# Mutating a minibinder against a HicB-like antitoxin

The target, a HicB-like antitoxin domain-containing protein from the Patescibacteria group: MKIILLRAGGGVVTEVYNGDMAKNIQEKILKYNVVFQPESEGGYTVIVPTLRGCVTYGKTLDEAREMAIDAIGGFMECLKEDGEEIPTDEKSVVSVIGFRASNFAAV

The starting design, a 93-residue minibinder: MPRIKLEFDSVEEAEEGLQELFESGALKQFVKGPDESVIIEVRIRRKTPNGRIRRGGAALRFTASDLEDPESAIARARRVLAWQERRLELIEQ

Computed backbone of the complex, before any changes:
């Protein structure tokens, strides 16, 4: 694993490496709801509701899924480094509730 | 796939830093072939009222083709960072 420090603007580059996420031999599975928001210019913005500030993007839905896995992993590493509890969506229920648009307002 | 972690105090600072990074061509050293890409992880550090520091984490993937068009790359980054900023606003309450 190589670490290369770069400076960009007023920010600080903390780490550059070509490595995998930590091995996890525990049987517990952490689950997160993910929202794929299509963009008018193509691709999908990925939002993870329970991980505030965890956002990514993919040019296709498949890429967006890959990026979601990567972004969530990186975010959880940050939580761990900061000593914060890692939330999970294990008990959440997700549903889609529809309404007829003609029933509302000045349509 | 190389990953670069950047930390900023605001979305505005992040946009400026990423623009400099794209325009300088420095990211091209991490993407040598057409099938290679680099991941930029952008963290926005926010202080809560009780002094704790929270980070938002946005991840952006750039291929060699993406890096050839800095204006398009920064436009995509700004969109993602705008989502991140919106998500982080609730921390200040």
């Amino acid at each position: 694993m190589k670490i290369i420090l770069l400076r960009a603007g007023g920010g600080v580059v903390t780490e550059v490496y070509n490595g995998d996420m930590a091995k996890n031999i525990q049987e517990k599975i952490l689950k997160y709801n993910v929202v794929f928001q299509p963009e008018s210019e193509g691709g999908y913005t990925v939002i993870v509701p329970t991980l505030r500030g965890c956002v990514t993007y993919g040019k296709t839905l498949d890429e967006a899924r890959e990026m979601a896995i990567d972004a969530i992993g990186g975010f959880m590493e940050c939580l761990k480094e900061d000593g914060e509890e890692i939330p999970t969506d294990e008990k959440s229920v997700v549903s889609v509730i529809g309404f007829r648009a003609s029933n509302f307002a000045a349509v | 796939m190389p990953r670069i972690k950047l930390e900023f105090d605001s979305v505005e600072e992040a946009e400026e830093g990423l623009q400099e990074l794209f325009e300088s061509g420095a990211l091209k050293q991490f993407v040598k072939g057409p099938d290679e890409s680099v991941i930029i992880e952008v963290r926005i550090r926010r202080k809560t009222p009780n002094g704790r520091i929270r980070r938002g984490g946005a991840a952006l993937r750039f291929t060699a083709s993406d890096l050839e068009d800095p204006e398009s790359a920064i436009a995509r980054a700004r969109r993602v960072l705008a989502w991140q900023e919106r998500r982080l606003e609730l921390i200040e309450q």

Every structure and binding outcome described here was computed, and none was measured in an assay.

In the starting model, the binder's first strand paired with the target's strand from Val12 to Tyr17. Its third strand paired with the target around Val55, beside a target helix carrying Met67, Ala71 and several acidic residues. Its fourth helix lay across the target's Thr45, Ile47, Val55 and Tyr57.

Each variant was built on the best design so far, called the incumbent, and compared with it. All mutations were in the binder.

## Arg61 to Tyr and Arg87 to His

The variant combining Arg61 to Tyr with Arg87 to His was predicted to be a worse binder than the incumbent, which remained the starting design. Arg61, on the third strand, had formed salt bridges with the target's Glu63 and Glu66 and rested against its Met67. Arg87, on the fourth helix, had touched the target's Ile47 and hydrogen-bonded to its Pro49 backbone.

The variant could not be placed on the target with confidence, so its contacts were unknown. Losing positive charge beside an acidic helix may have hurt, but neither mutation could be singled out.

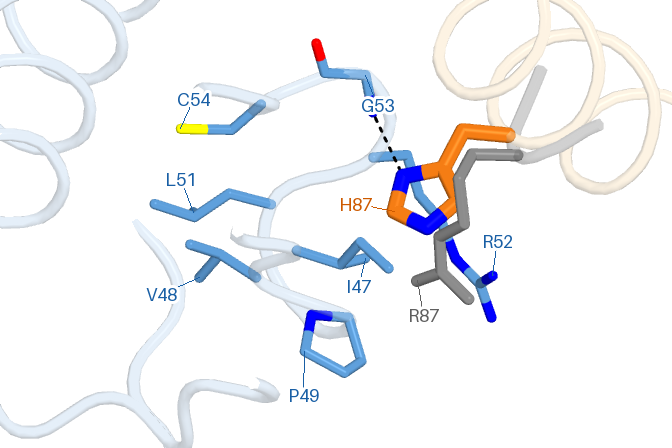
Arg87 to His near the target's Ile47, Pro49 and Arg52, with the old side chain gray, the new one orange and target residues blue. Dashes in these pictures mark polar contacts in a single prediction; some don't hold up in repeat predictions, and the text doesn't count them.

## Arg76 to Leu

According to the structural model, Arg76 to Leu left binding essentially unaffected and was not kept. On the fourth helix, Arg76 had leaned on the target's Tyr57, with its positive charge close to the target's Lys59. Leucine kept the tyrosine contact and removed the like-charge pairing. However, the binder's Lys5 lost its bonds to the target's Glu15 and Tyr17, which may have offset any benefit.

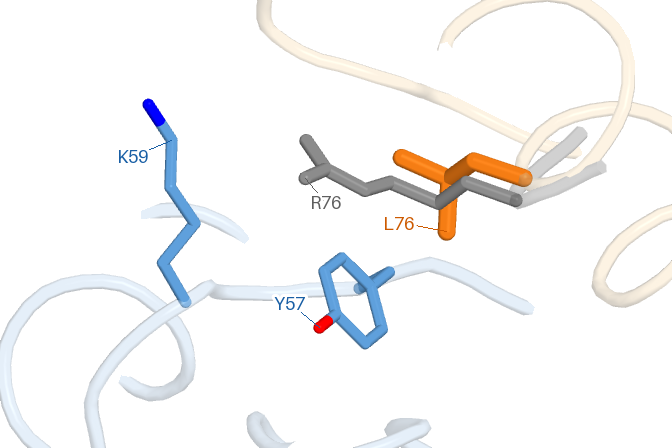
Arg76 to Leu beside the target's Tyr57 and Lys59.

## Glu41 to His

With Glu41 to His included, the binder was expected to outbind the incumbent, and this variant took its place. Glu41, on the second strand, had only grazed the target's Gly74, Phe75 and Cys78. Histidine settled against the target's Asp70 and hydrogen-bonded to it.

The gain plausibly came from exchanging a negative charge, unwelcome beside an acidic helix, for a mostly neutral ring that can donate a hydrogen bond. The binder's Arg55 also packed against the target's Asp82 and Glu84, although its Met1 and Lys5 each lost a hydrogen bond.

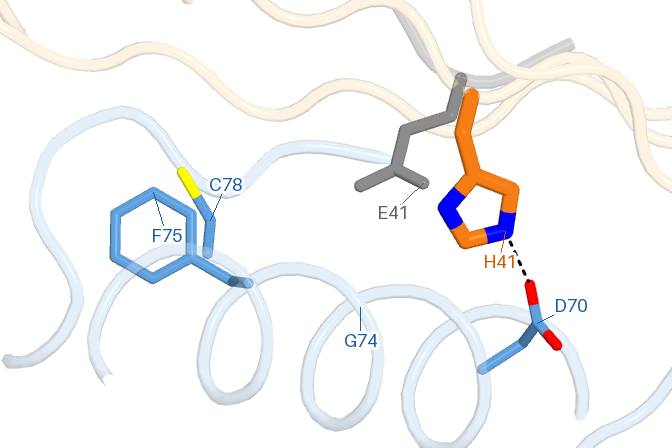
Glu41 to His with the target's Asp70, Gly74, Phe75 and Cys78.

## Val80 to Ile

The predicted affinity of the Val80 to Ile variant was about the same as the incumbent's, so valine stayed. This fourth-helix residue sat on the target's Val55, and isoleucine's extra carbon let it reach the target's Tyr57 too. There was apparently room for the larger side chain, but little reward for filling it.

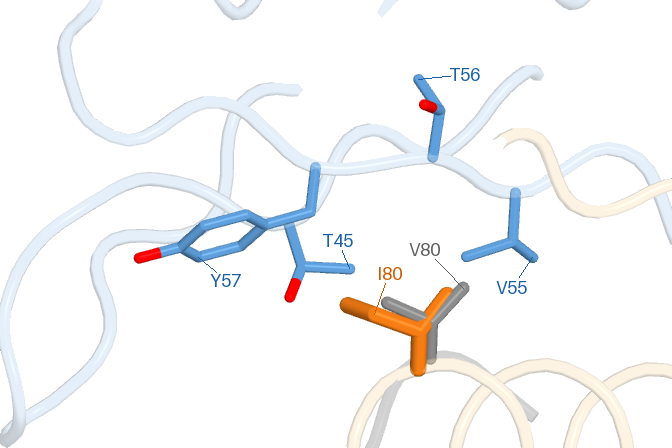
Val80 to Ile among the target's Thr45, Val55, Thr56 and Tyr57.

## Arg76 to Lys

The modelled binding of the Arg76 to Lys variant paralleled the incumbent's, and it was set aside. Like arginine, lysine lay against the target's Tyr57, though it no longer made a close like-charge approach to the target's Lys59. The binder's Asp66 meanwhile lost its salt bridge to that same target lysine. Arginine, leucine and lysine all offer a hydrocarbon stretch to an aromatic ring, which may be all this position needed.

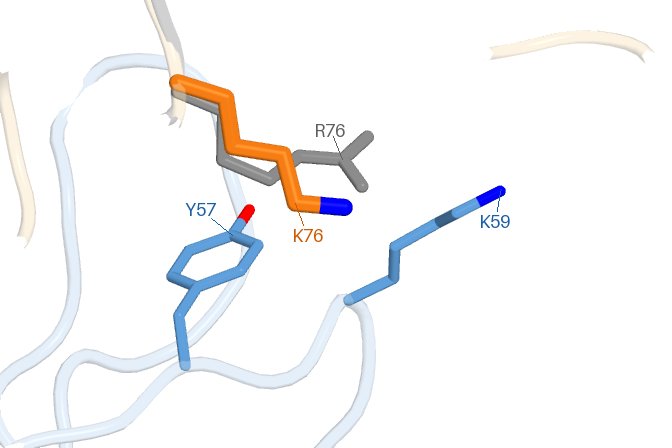
Arg76 to Lys next to the target's Tyr57 and Lys59.

## Phe8 to Val and Arg87 to Ala

The variant carrying Phe8 to Val and Arg87 to Ala was predicted to be about as good a binder as the incumbent, which stayed. On the first strand, Phe8 had covered the target's Gly11, whereas valine found no lasting partner. Ala87 gave up arginine's contacts with the target's Ile47 and Pro49 and merely brushed its Arg52 and Gly53.

First-strand pairing also loosened, while the binder's Arg61 gained a salt bridge to the target's Glu63. Neither original side chain appeared indispensable.

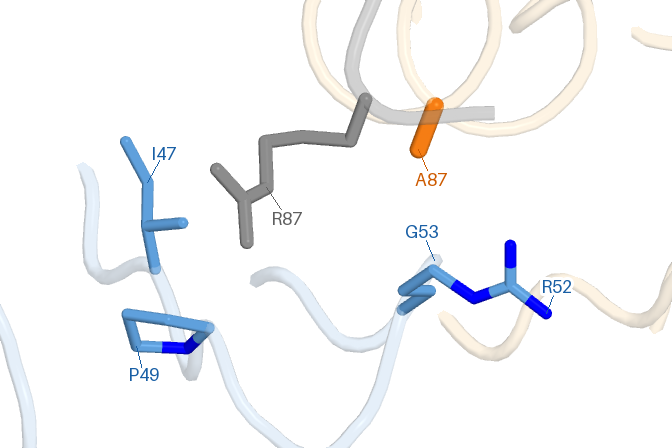
Arg87 to Ala near the target's Ile47, Pro49, Arg52 and Gly53.

## Glu7 to Asp

In the model, Glu7 to Asp made little difference to binding and was dropped. Glu7, on the first strand, had shared a backbone hydrogen bond with the target's Val12. Aspartate, which is less suited to strands, held no stable contact. New salt bridges from the binder's Lys5 and Arg61, to the target's Glu77 and Glu63 respectively, may have balanced this and other losses around the target's Asp82.

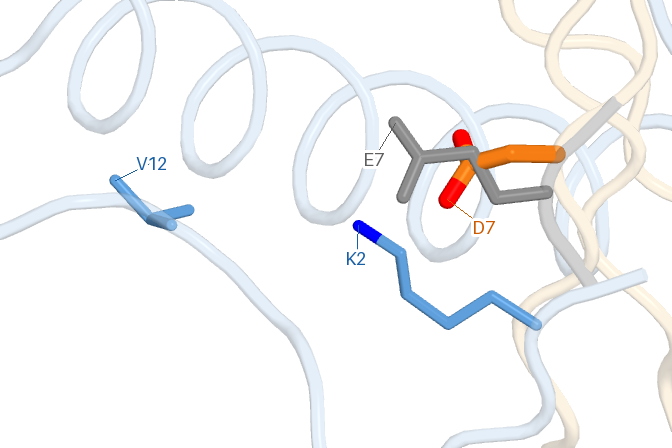
Glu7 to Asp with the target's Lys2 and Val12.

## Leu60 to Gln and Gln84 to Phe

With both Leu60 to Gln and Gln84 to Phe, the binder was expected to underperform the incumbent, and the pair was discarded. Position 60, on the third strand, hardly reached the target with either side chain. On the fourth helix, Gln84 had hydrogen-bonded to the backbone of the target's Gly53. Phenylalanine touched the target's Gly53 and Val55 but could not supply that bond, and the binder's Trp83 and Leu88 lost contacts nearby.

The missing bond was one possible cause, and disturbance of the binder's own fold by a polar Gln60 was another.

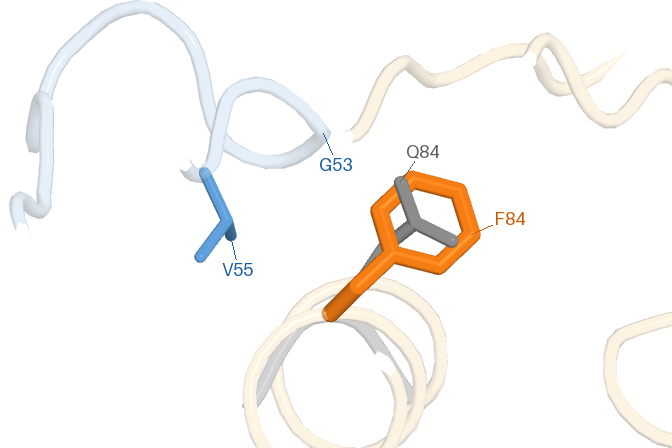
Gln84 to Phe beside the target's Gly53 and Val55.

## Arg3 to Trp and Arg76 to Lys

The computed affinity of the variant joining Arg3 to Trp with Arg76 to Lys was lower than the incumbent's, so it went no further. Arg3, on the first strand, had formed a salt bridge with the target's Asp70. Tryptophan instead lay against the target's Tyr17 and Met21 and made a backbone hydrogen bond with that tyrosine. Lys76 kept the contact with the target's Tyr57.

Since Lys76 alone had made little difference to the same incumbent, Trp3 was the likelier cause. Aromatic packing apparently did not replace the charge pair.

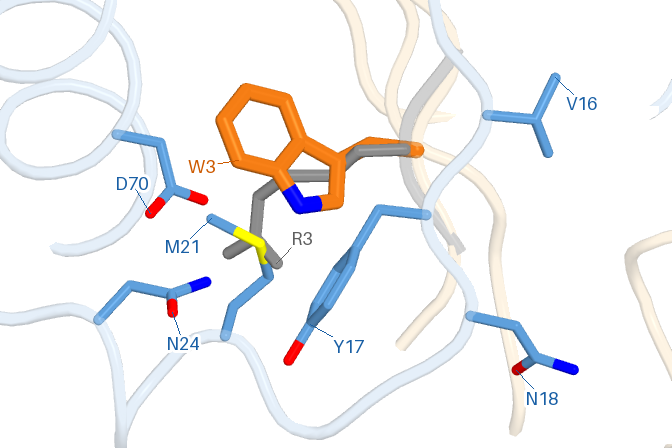
Arg3 to Trp near the target's Tyr17, Met21 and Asp70.

## Phe30 to Ile and Leu88 to Phe

The variant with Phe30 to Ile and Leu88 to Phe matched the incumbent in predicted binding and was not adopted. Phe30, on the second helix, had lightly touched the target's Leu6, while Leu88, on the fourth, had rested on the target's Gly53. Neither replacement kept a consistent contact, though the binder's Arg87 gained a hydrogen bond to the target's Val48 backbone. Both positions seemed peripheral.

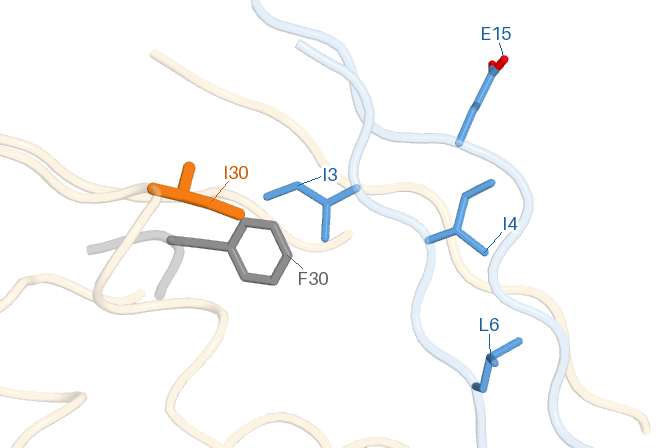
Phe30 to Ile with the target's Ile3, Ile4, Leu6 and Glu15.

## Glu7 to Pro

The Glu7 to Pro variant was modelled as roughly as good a binder as the incumbent, and glutamate stayed. Proline lacks a backbone amide hydrogen and interrupts strand pairing. The bond to the target's Val12 disappeared, the binder shifted, and its Lys5, Leu6 and Phe8 lost contacts too.

As with aspartate, salt bridges to the target's Glu77 and Glu63 appeared. Both variants suggested that this end of the strand pairing was expendable.

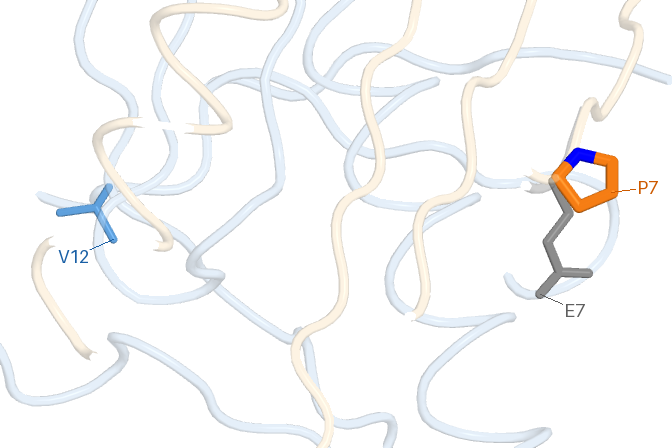
Glu7 to Pro beside the target's Val12.

## Trp83 to Val

According to the model, Trp83 to Val increased binding, making this variant, which retained His41, the new incumbent. From the fourth helix, tryptophan had spread over the target's Gln37, Thr45, Ile47 and Val55 and hydrogen-bonded to its Glu39. Valine touched only the target's Thr45 and Val55, while the binder's Ile39 gained contact with the target's Asp70.

The contacts alone did not explain the improvement. Perhaps a smaller side chain let the helix sit more comfortably on the target's sheet.

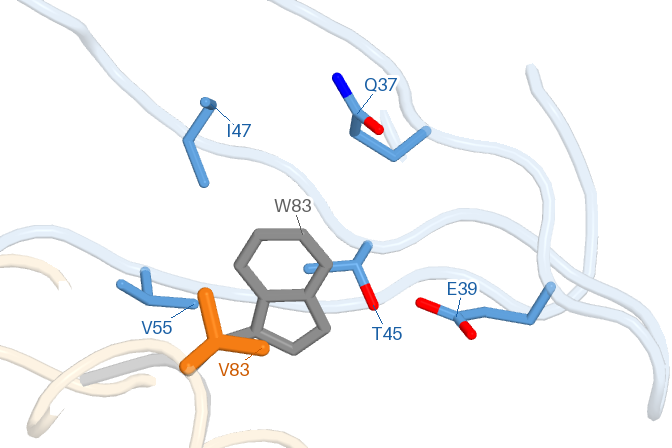
Trp83 to Val among the target's Gln37, Glu39, Thr45, Ile47 and Val55.

## Arg43 to Tyr

With Arg43 to Tyr, the binder was expected to track the incumbent closely, and the mutation was left behind. Both side chains reached from the second strand to the target's Cys78. Tyrosine exchanged arginine's salt bridge with the target's Glu81 for a hydrogen bond to its Gly74 backbone, apparently an even trade.

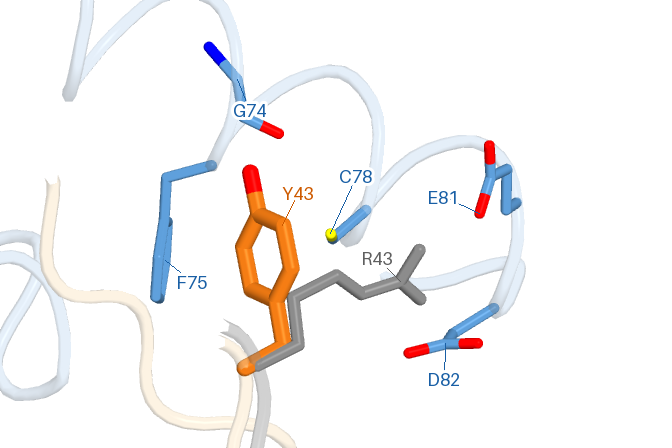
Arg43 to Tyr near the target's Gly74, Cys78 and Glu81.

## His41 to Lys

The predicted affinity of the His41 to Lys variant fell below the incumbent's, so histidine stayed. Lysine formed a salt bridge with the target's Asp70 and a hydrogen bond with its Tyr17. However, neither it nor the binder's Ile39 now packed against that aspartate.

Histidine had thus fared better than both glutamate and lysine. Its compact ring may have mattered more than charge, since a flexible lysine loses considerable freedom when held in place.

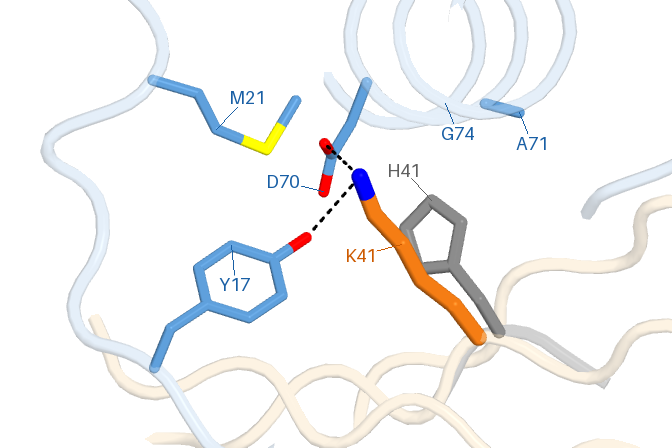
His41 to Lys with the target's Tyr17, Met21 and Asp70.

## Ala59 to Ile

In modelled binding, the Ala59 to Ile variant fell far short of the incumbent and was discarded. On the third strand, both residues made backbone hydrogen bonds to the target's Val55 and Thr56 and touched its Ala71, so the local contacts did not account for the drop.

Crowding was a plausible cause, with a branched side chain wedged where a methyl group had sufficed. Consistent with this, the binder's Ile39 and Arg3 lost their packing against the target helix, at its Met67 and Asp70 respectively.

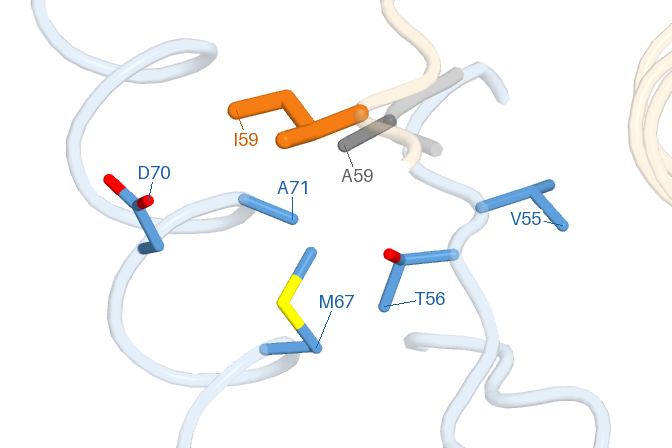
Ala59 to Ile among the target's Val55, Thr56, Met67 and Ala71.

## Gly57 to Leu and Arg76 to Leu

The variant combining Gly57 to Leu with Arg76 to Leu was predicted to be a far better binder and became the incumbent. Gly57, on the third strand, had offered only a backbone hydrogen bond to the target's Gly53. Leucine kept it, added one to the target's Val55, and nestled against the target's Ala71, Gly74 and Phe75. Leu76 preserved the contact with the target's Tyr57.

Leu76 alone had changed little in the starting design, which pointed to Leu57, although that mutation was never tested separately. It probably filled a hydrophobic hollow that glycine had left empty, while also stiffening the strand.

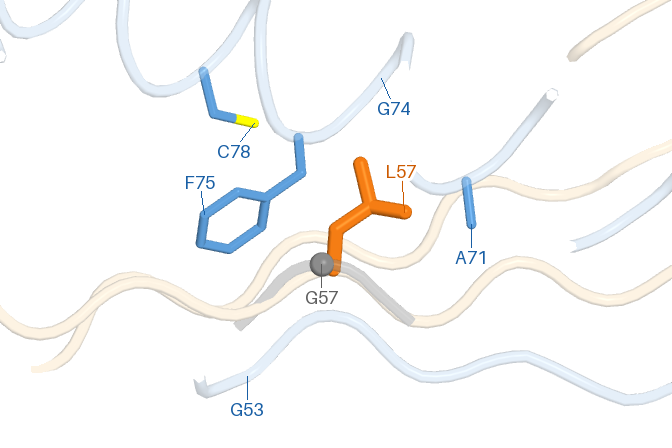
Gly57 to Leu with the target's Gly53, Ala71, Gly74 and Phe75.

## Leu76 to Met

The model showed Leu76 to Met leaving binding about the same, and leucine was retained. Methionine touched the target's Tyr57, as every residue tried here had done. The binder's Val80 gained contacts with the target's Thr56 and Tyr57, while its Arg43 lost a salt bridge to the target's Asp82.

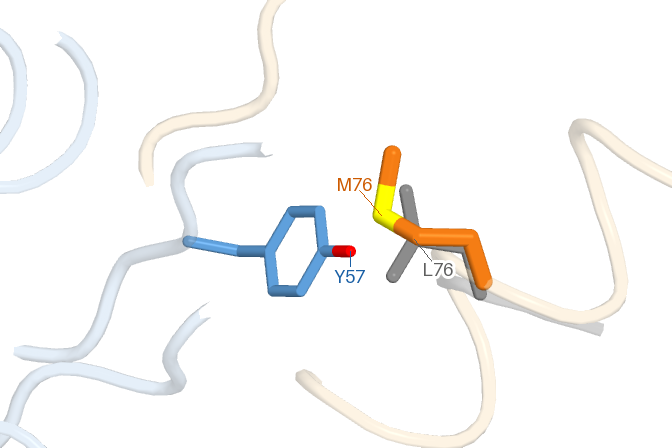
Leu76 to Met beside the target's Tyr57.

## The final design

The best design overall carried Glu41 to His, Gly57 to Leu, Arg76 to Leu and Trp83 to Val. It was predicted to bind far better than the starting design, with a confidently modelled interface.

Its sequence: MPRIKLEFDSVEEAEEGLQELFESGALKQFVKGPDESVIIHVRIRRKTPNGRIRRGLAALRFTASDLEDPESAIALARRVLAVQERRLELIEQ

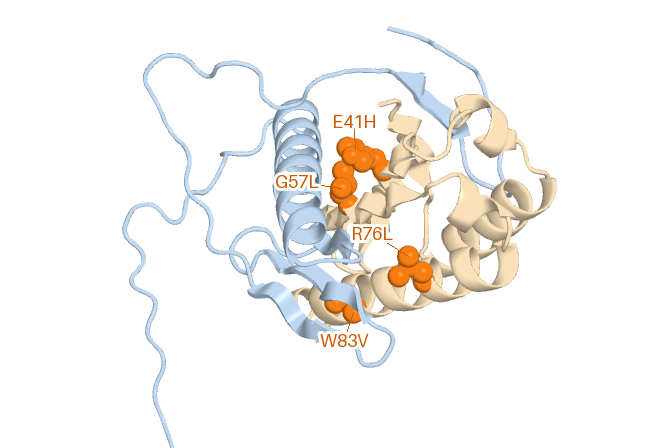
The final complex, with the target pale blue, the binder pale orange and the side chains that differ from the start as orange spheres.

## What this target wants from a binder

The predictions favored a third strand paired with the target's Gly53 to Thr56, with side chains sized to the helix alongside. That meant leucine at binder position 57, against the target's Ala71, Gly74 and Phe75, but a small alanine at 59, where isoleucine was very costly.

Along the target's acidic helix, they favored histidine at binder position 41, over glutamate or lysine, and arginine at 3, both engaging the target's Asp70. The binder's Arg45, Arg55 and Arg61 supplied further salt bridges, and its position 43 accepted arginine or tyrosine.

On the binder's fourth helix, the models preferred valine to tryptophan at 83 and accepted valine or isoleucine at 80. Position 76 tolerated several side chains able to lie on the target's Tyr57. The binder's Gln84 and Leu60 were safer left alone, as was Arg61, though each was changed only in a pair.

Above all, the predictions favored filling empty space while avoiding bulk in tight spots. Extra contacts did not reliably mean stronger predicted binding, and changes at binder positions 7, 8, 30 and 88 offered little.